Side-chain edits to a minibinder against Deinococcus carbon monoxide dehydrogenase

A tryptophan on a strand marks this site on carbon monoxide dehydrogenase from Deinococcus, whose sequence here may represent a single domain. Nearby lie a leucine-bearing loop and a helix carrying several arginines. All structures and binding effects described here are computed, so experiments might show something different.

The target sequence is: MTRLHLQGQETLPGAPALLTALLSDPEALARCVPGVRRTEELGPQQAKLWVNVVWQGREAVIPLELQVTGHDPPALRLSGQGLGHRATLGFSVRLGNSDGPHTHCEWKAEGQVTGPATLLSRRAIQAGAEQLIRRTIRNLRSELEQRAGLLA

The starting binder, 85 residues long, is: SYEEKIDRVTELVEEGVNSPEKLRELIDLAEQARRSGDGDFLAYVLMQMQQPGIEEFLAKQSPELLEKYRKLRGAFEEFIRRKAQ

Backbone model:
Amino acid sequence: MTRLHLQGQETLPGAPALLTALLSDPEALARCVPGVRRTEELGPQQAKLWVNVVWQGREAVIPLELQVTGHDPPALRLSGQGLGHRATLGFSVRLGNSDGPHTHCEWKAEGQVTGPATLLSRRAIQAGAEQLIRRTIRNLRSELEQRAGLLA
Amino acid sequence: SYEEKIDRVTELVEEGVNSPEKLRELIDLAEQARRSGDGDFLAYVLMQMQQPGIEEFLAKQSPELLEKYRKLRGAFEEFIRRKAQ
Repeated sequence: MTRLHLQGQETLPGAPALLTALLSDPEALARCVPGVRRTEELGPQQAKLWVNVVWQGREAVIPLELQVTGHDPPALRLSGQGLGHRATLGFSVRLGNSDGPHTHCEWKAEGQVTGPATLLSRRAIQAGAEQLIRRTIRNLRSELEQRAGLLA
Repeated sequence: SYEEKIDRVTELVEEGVNSPEKLRELIDLAEQARRSGDGDFLAYVLMQMQQPGIEEFLAKQSPELLEKYRKLRGAFEEFIRRKAQ
């Protein structure tokens, strides 16, 4: 088992209310996950998503669950298992002051992974998780730009 | 440094692995890691390159790149098997 602790800061387009709305919409968040092929809303705070992953030349579509776990501050949890692994990653986001069309955000992520990948160093696993988070934020930024443009 | 290497790989794959130049640099980084025995970094590079259709894309660009990729993937698999013992 490898425990993960990550944090960062981002400046995202949109007012705090827009960010809160998106961060409280589990299916919209699920669509931002890299490699997602399909999503399904399971409830107002829960979505299922199917993600295409590759491990050591093996390709699989793995079901994951995304759950909104808090609203003030916004918080969510992503979990699943596949290819001999089990992972859980919880996120929380602090929304700072808006300055014009943008909002400053501080995020924290905590989680754990079990399975063959834990034979790698914590540094390598955390680097991989951070890359996944950066790709997700990029997709989220694009979604926020779209929604903010529709309001203008 | 190790952080600089991670950052470079992150930059190369940020928009997906979609150019021969990016693929060649990734393969070179993985080969350097294999030669130096840095199994963790080798694994990181290969995990970032492993996408659906990657072998078809590599074959289209250069048979030599596909061969190198397959050899590096074999080295990654061996690294994991050795650590599991």

In the starting model, binder helix 1 lies along the target helix near R123 and Q131. Binder helices 3 and 5 meet target W55 and L120, and the loop after helix 3 runs beside target V54 to G57. Edited positions always belong to the binder, and each mutant is made from and compared with the working design, the best one so far.

The first mutant changes E to D at position 14, in the loop after helix 1, where the glutamate forms a salt bridge with target R138. Set against the starting design, its predicted affinity comes out ahead. D14 bridges to both target R134 and R138 and adds a backbone hydrogen bond to R138, while binder Q50 picks up contact with target W55. The shorter side chain probably holds its charge in a better place between the arginines. The edit is kept.

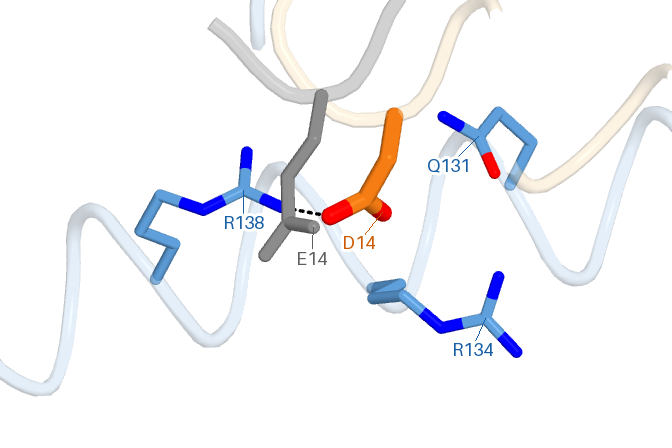
E to D at position 14 beside target Q131, R134 and R138, with the old side chain in gray, the new one in orange and target residues in blue. Only one of the repeated predictions is pictured each time, with dashes for its possible hydrogen bonds; the discussion ignores those that don't recur across predictions.

The next edit is Y to F at position 2, in helix 1, where the tyrosine now only grazes target S121 and R123. The change is predicted to help binding. F2 rests against R123, although hydrogen bonds from binder V13 to target Q131 and from binder Q50 to target G57 disappear. Without its hydroxyl, the ring may settle more easily against the long arginine side chain. F2 joins the working design.

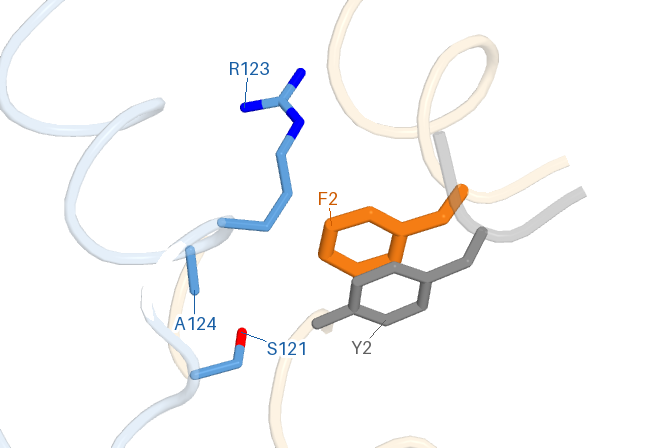
Y to F at position 2, with target S121, R123 and A124.

Farther along helix 1, T to N at position 10 replaces a threonine that by this stage makes only faint contact with target Q131 and R134. Relative to the working design, the edit seems in the model to favor complex formation. N10 lies against Q131, and binder F2 extends its contact to target A124. The amide plausibly reaches the polar glutamine better than the short, branched threonine does. N10 is carried forward.

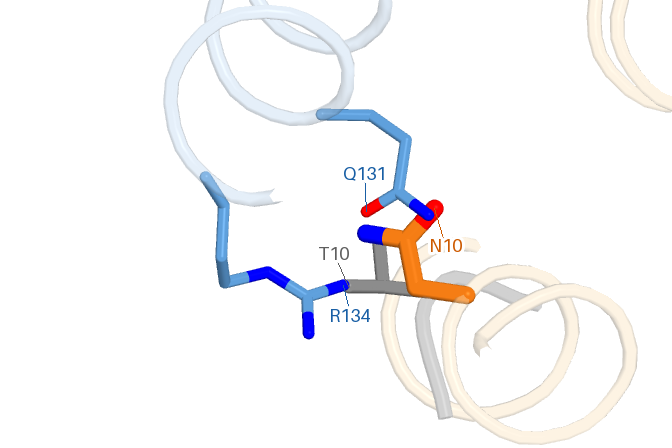
T to N at position 10, with target Q131 and R134.

In helix 5, E to M at position 77 replaces a glutamate that rests on target Q56. The computed affinity of this mutant falls behind that of the working design. M77 also rests on Q56, so the contacts do not explain the loss, though an acidic group may suit this polar neighbor better. E77 stays.

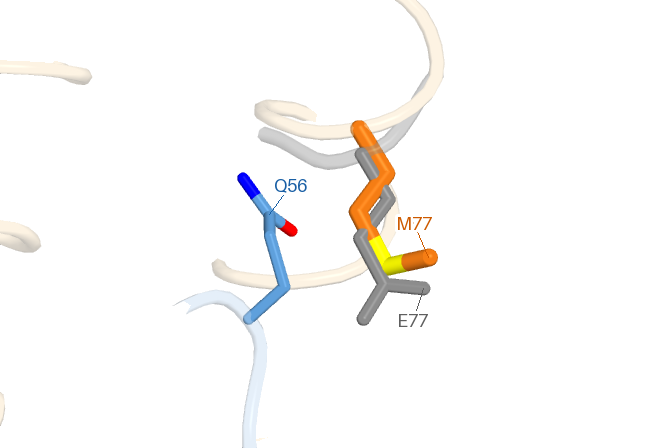
E to M at position 77, with target Q56.

Near the end of helix 5, A to P at position 84 alters an alanine that just brushes target L119. The change is predicted to hurt binding badly. P84 has no stable contact with the target, and binder F79 and I80 both come off target L120. Proline lacks the backbone hydrogen that a helix uses, and it may distort the segment that presents those residues. The edit is dropped.

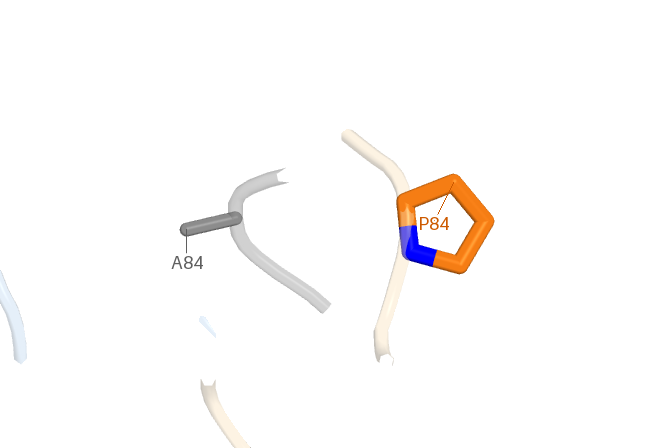
A to P at position 84, with the old binder laid onto the new pose and no target residue near enough to draw.

Another mutant changes A to T at position 84, starting from the same light contact with target L119. In the model, this strongly disfavors complex formation. T84 does press against L119, but binder F79 and I80 again lose target L120. Both replacements are bulkier than alanine and less suited to a helix, suggesting that a small, helix-friendly residue here keeps its neighbors seated. A84 is retained.

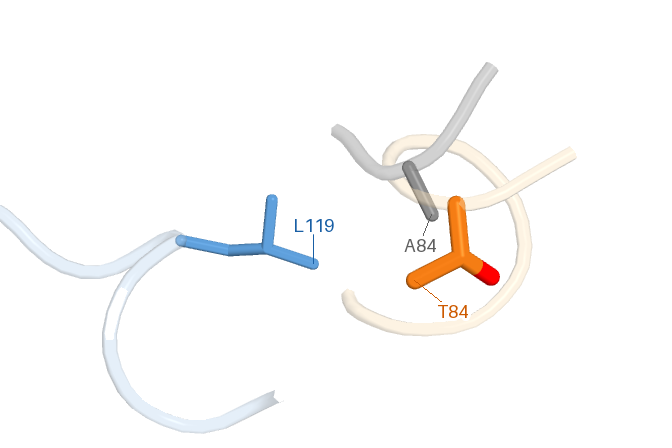
A to T at position 84, with target L119.

The following mutant combines Q to W at position 51 with I to V at position 80. The loop glutamine skims target V54, and the helix 5 isoleucine sits against target L119 and L120. Predicted affinity comes out far behind the working design. W51 still only skims V54, and V80 scarcely reaches target Q56, L119 or L120. Binder K83 loses its hydrogen bond to the L119 backbone, and binder D14 trades its backbone bond to target R138 for a hydrogen bond to Q131. Valine may be too short for the leucines, but the effects of the edits cannot be separated. Neither is kept.

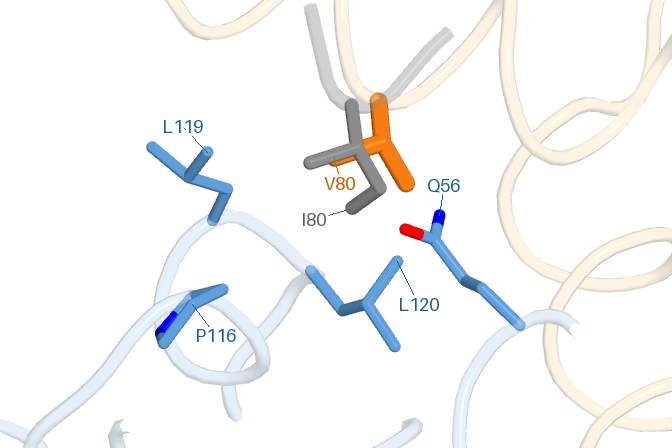
I to V at position 80, with target Q56, P116, L119 and L120.

In helix 3, Y to R at position 44 replaces a ring that lies over target A127 and G128. The change is expected to hurt binding severely. The mutant has no reliably placed complex, so its contacts cannot be read. These small target residues probably leave a flat patch that suits an aromatic ring, and a flexible positive side chain would fit poorly on an arginine-rich helix. Y44 stays.

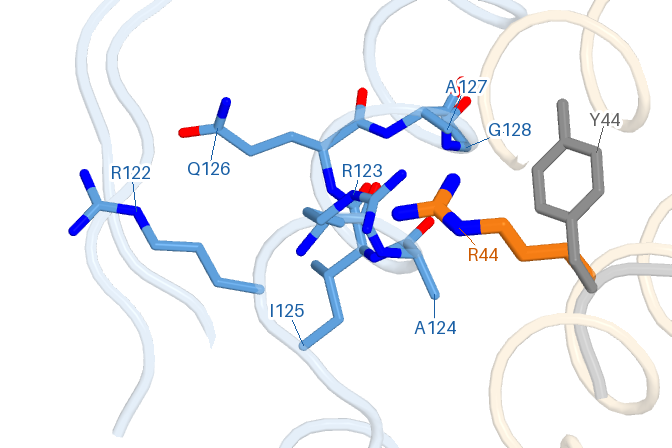
Y to R at position 44, with the mutant laid onto the earlier design's pose beside target R122 through G128.

In the loop after helix 3, Q to L at position 50 replaces a glutamine that touches target V54 and hydrogen-bonds to the backbone of target Q56. Relative to the working design, the modelled complex is heavily disfavored. L50 keeps the V54 contact, but its side chain cannot form hydrogen bonds. Binder M47, P52 and F76 also lose their contacts with target W55, V54 and Q56, respectively. A polar tip here appears to anchor this side of the interface, and the edit is discarded.

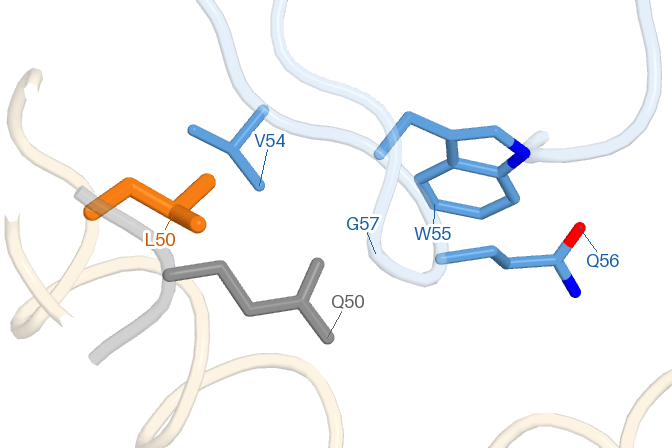
Q to L at position 50, with target V54, W55, Q56 and G57.

Back in helix 3, M to F at position 47 replaces a methionine that contacts both target W55 and L120. The predicted affinity comes out about even with the working design. F47 meets target L132 instead, binder D40 gains contact with target A124, and binder F79 loses target L120. One set of nonpolar contacts seems to be exchanged for another of similar value. The working design keeps M47.

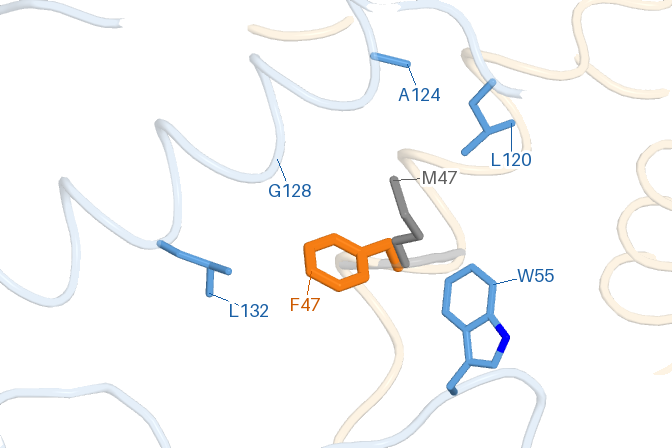
M to F at position 47, with target W55, L120, A124, G128 and L132.

A further mutant changes I to Q at position 80, where the isoleucine lies against target L119 and L120. This is predicted to do great harm to binding, and the model finds no dependable placement for the binder. A polar amide is probably a poor partner for the leucines. Together with the valine-containing mutant, this suggests a need for a sizeable hydrophobic side chain. I80 remains.

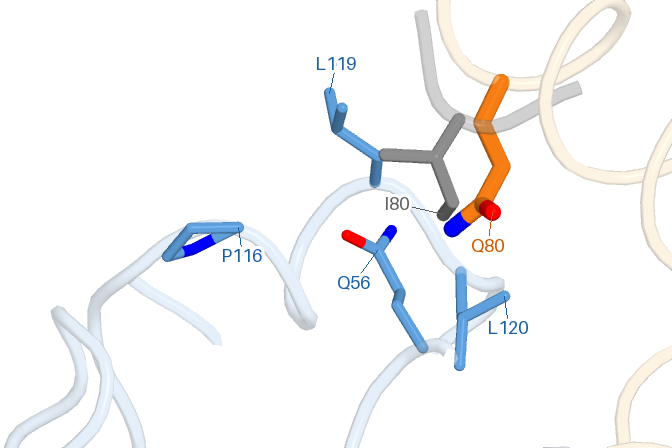
I to Q at position 80, with target Q56, P116, L119 and L120.

The next mutant pairs F to E at position 2 with E to K at position 77. The phenylalanine covers target R123 and A124, and the glutamate rests on target Q56. The pair seems, by computation, to disfavor complex formation. E2 hardly touches R123 despite its opposite charge, K77 still meets Q56, and binder M47 loses target W55. Losing the ring is a plausible cause, but methionine at position 77 also fared worse, so either edit could contribute. Both are dropped.

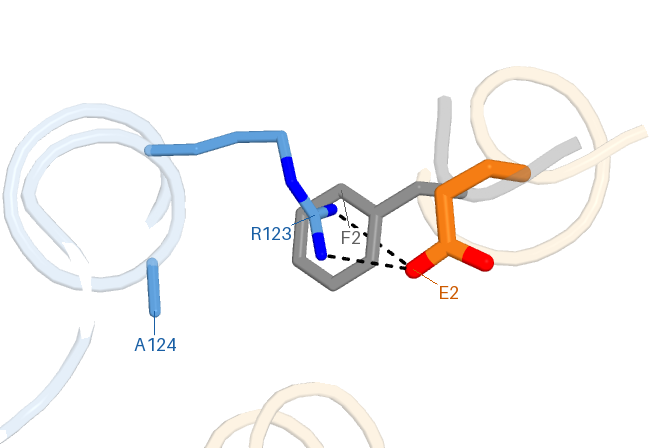
F to E at position 2, with target R123 and A124.

In helix 1, I to M at position 6 replaces an isoleucine that sits on target A127. The mutant's computed affinity lands far behind the working design. M6 sits on A127 as well, and the contacts offer no explanation for so large a loss. The compact, branched shape of isoleucine may matter, and I6 is kept.

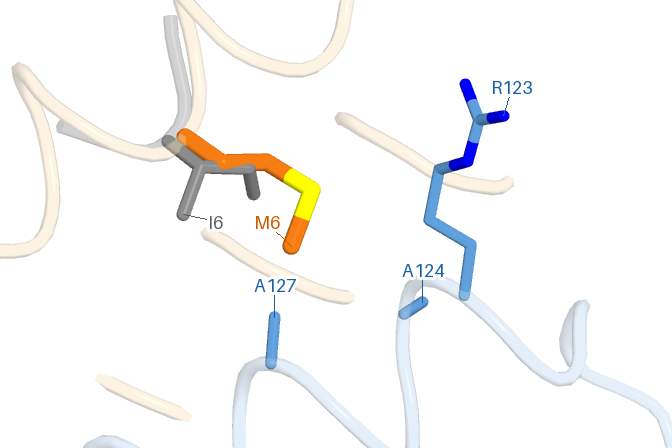
I to M at position 6, with target R123, A124 and A127.

Another pair combines Q to E at position 50 with L to A at position 72. The glutamine touches target V54 and bonds to the Q56 backbone, while the leucine, in helix 5, has no lasting target contact. Together the changes are predicted to help binding. E50 lies against V54 and Q56 and hydrogen-bonds to the backbones of both Q56 and G57. A72 stays clear of the target, and binder R73 loses contact with target G57. A carboxylate is a good acceptor for backbone amide hydrogens, which would fit the poor result for leucine at position 50, but neither edit is tested alone. Both enter the working design.

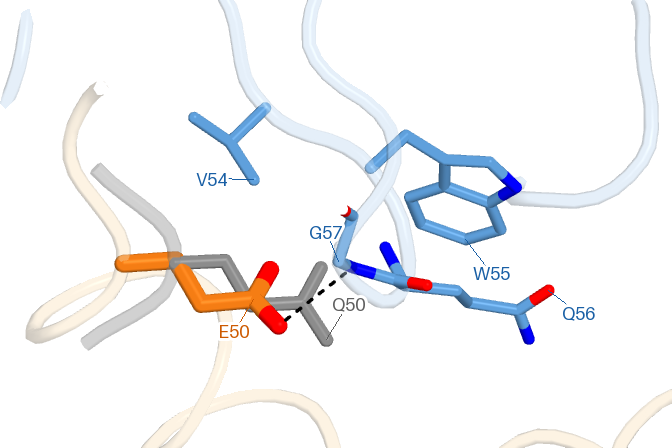
Q to E at position 50, with target V54, W55, Q56 and G57.

In helix 5, F to M at position 79 replaces a ring that leans on target L120. Relative to the working design, the edit is predicted to disfavor complex formation. M79 only grazes L120, and binder I80 loses that leucine too, although binder D40 gains a hydrogen bond to target S121. The broad, rigid ring probably supports the packing around L120 better than a flexible chain. F79 is retained.

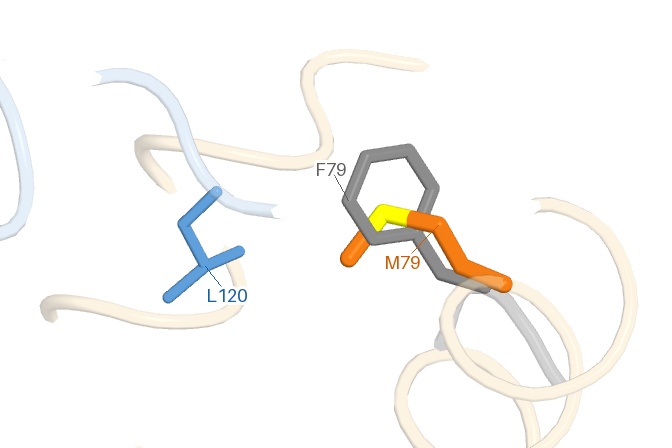
F to M at position 79, with target L120.

In the loop after helix 3, P to Q at position 52 replaces a proline that contacts target N52 and V54. The predicted affinity comes out about even. Binder Q52 just reaches target R135, binder Q51 gains hydrogen bonds to the backbones of target N52 and V54, and binder D40 gains one to target S121. Meanwhile, binder E50 loses its hold on target Q56, and binder Q48 leaves target Q131. The gains and losses appear to cancel, and P52 stays.

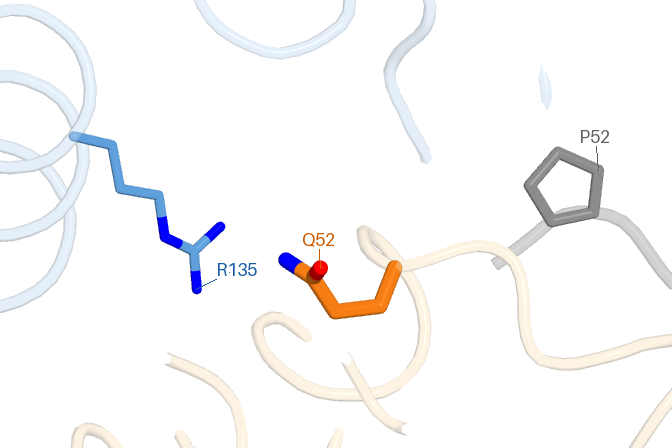
P to Q at position 52, with the old binder laid onto the new pose and target R135 drawn.

The best design overall carries E to D at position 14, Y to F at position 2, T to N at position 10, Q to E at position 50 and L to A at position 72. It is predicted to bind far better than the starting design, and its interface is modelled with confidence.

Its sequence is: SFEEKIDRVNELVDEGVNSPEKLRELIDLAEQARRSGDGDFLAYVLMQMEQPGIEEFLAKQSPELLEKYRKARGAFEEFIRRKAQ

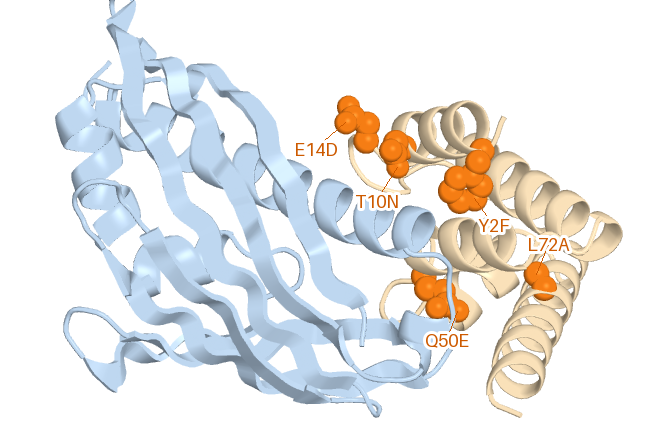
The final complex, with the target in pale blue, the binder in pale orange and the side chains that differ from the start as orange spheres.

Along the target helix, the predictions favor a binder with phenylalanine at position 2 against R123 and A124, isoleucine at 6 and tyrosine at 44 over A127, asparagine at 10 beside Q131, and aspartate at 14 paired with R138. Around target L119 and L120, they favor phenylalanine at binder position 79 and isoleucine at 80, with a small alanine at 84. Binder position 50 does best with a polar side chain that can bond to the backbone of target Q56 and G57, with glutamate favored in the company of alanine at 72. Glutamate is also preferred at 77, next to target Q56, while positions 47 and 52 each tolerate the one alternative tried.

The predictions argue against arginine at binder position 44, leucine at 50, glutamine at 80, proline or threonine at 84, and methionine at 6, 77 or 79. In particular, they disfavor edits that loosen the packing on target L120 or give up the hydrogen bonding from binder position 50 to the target backbone without a replacement.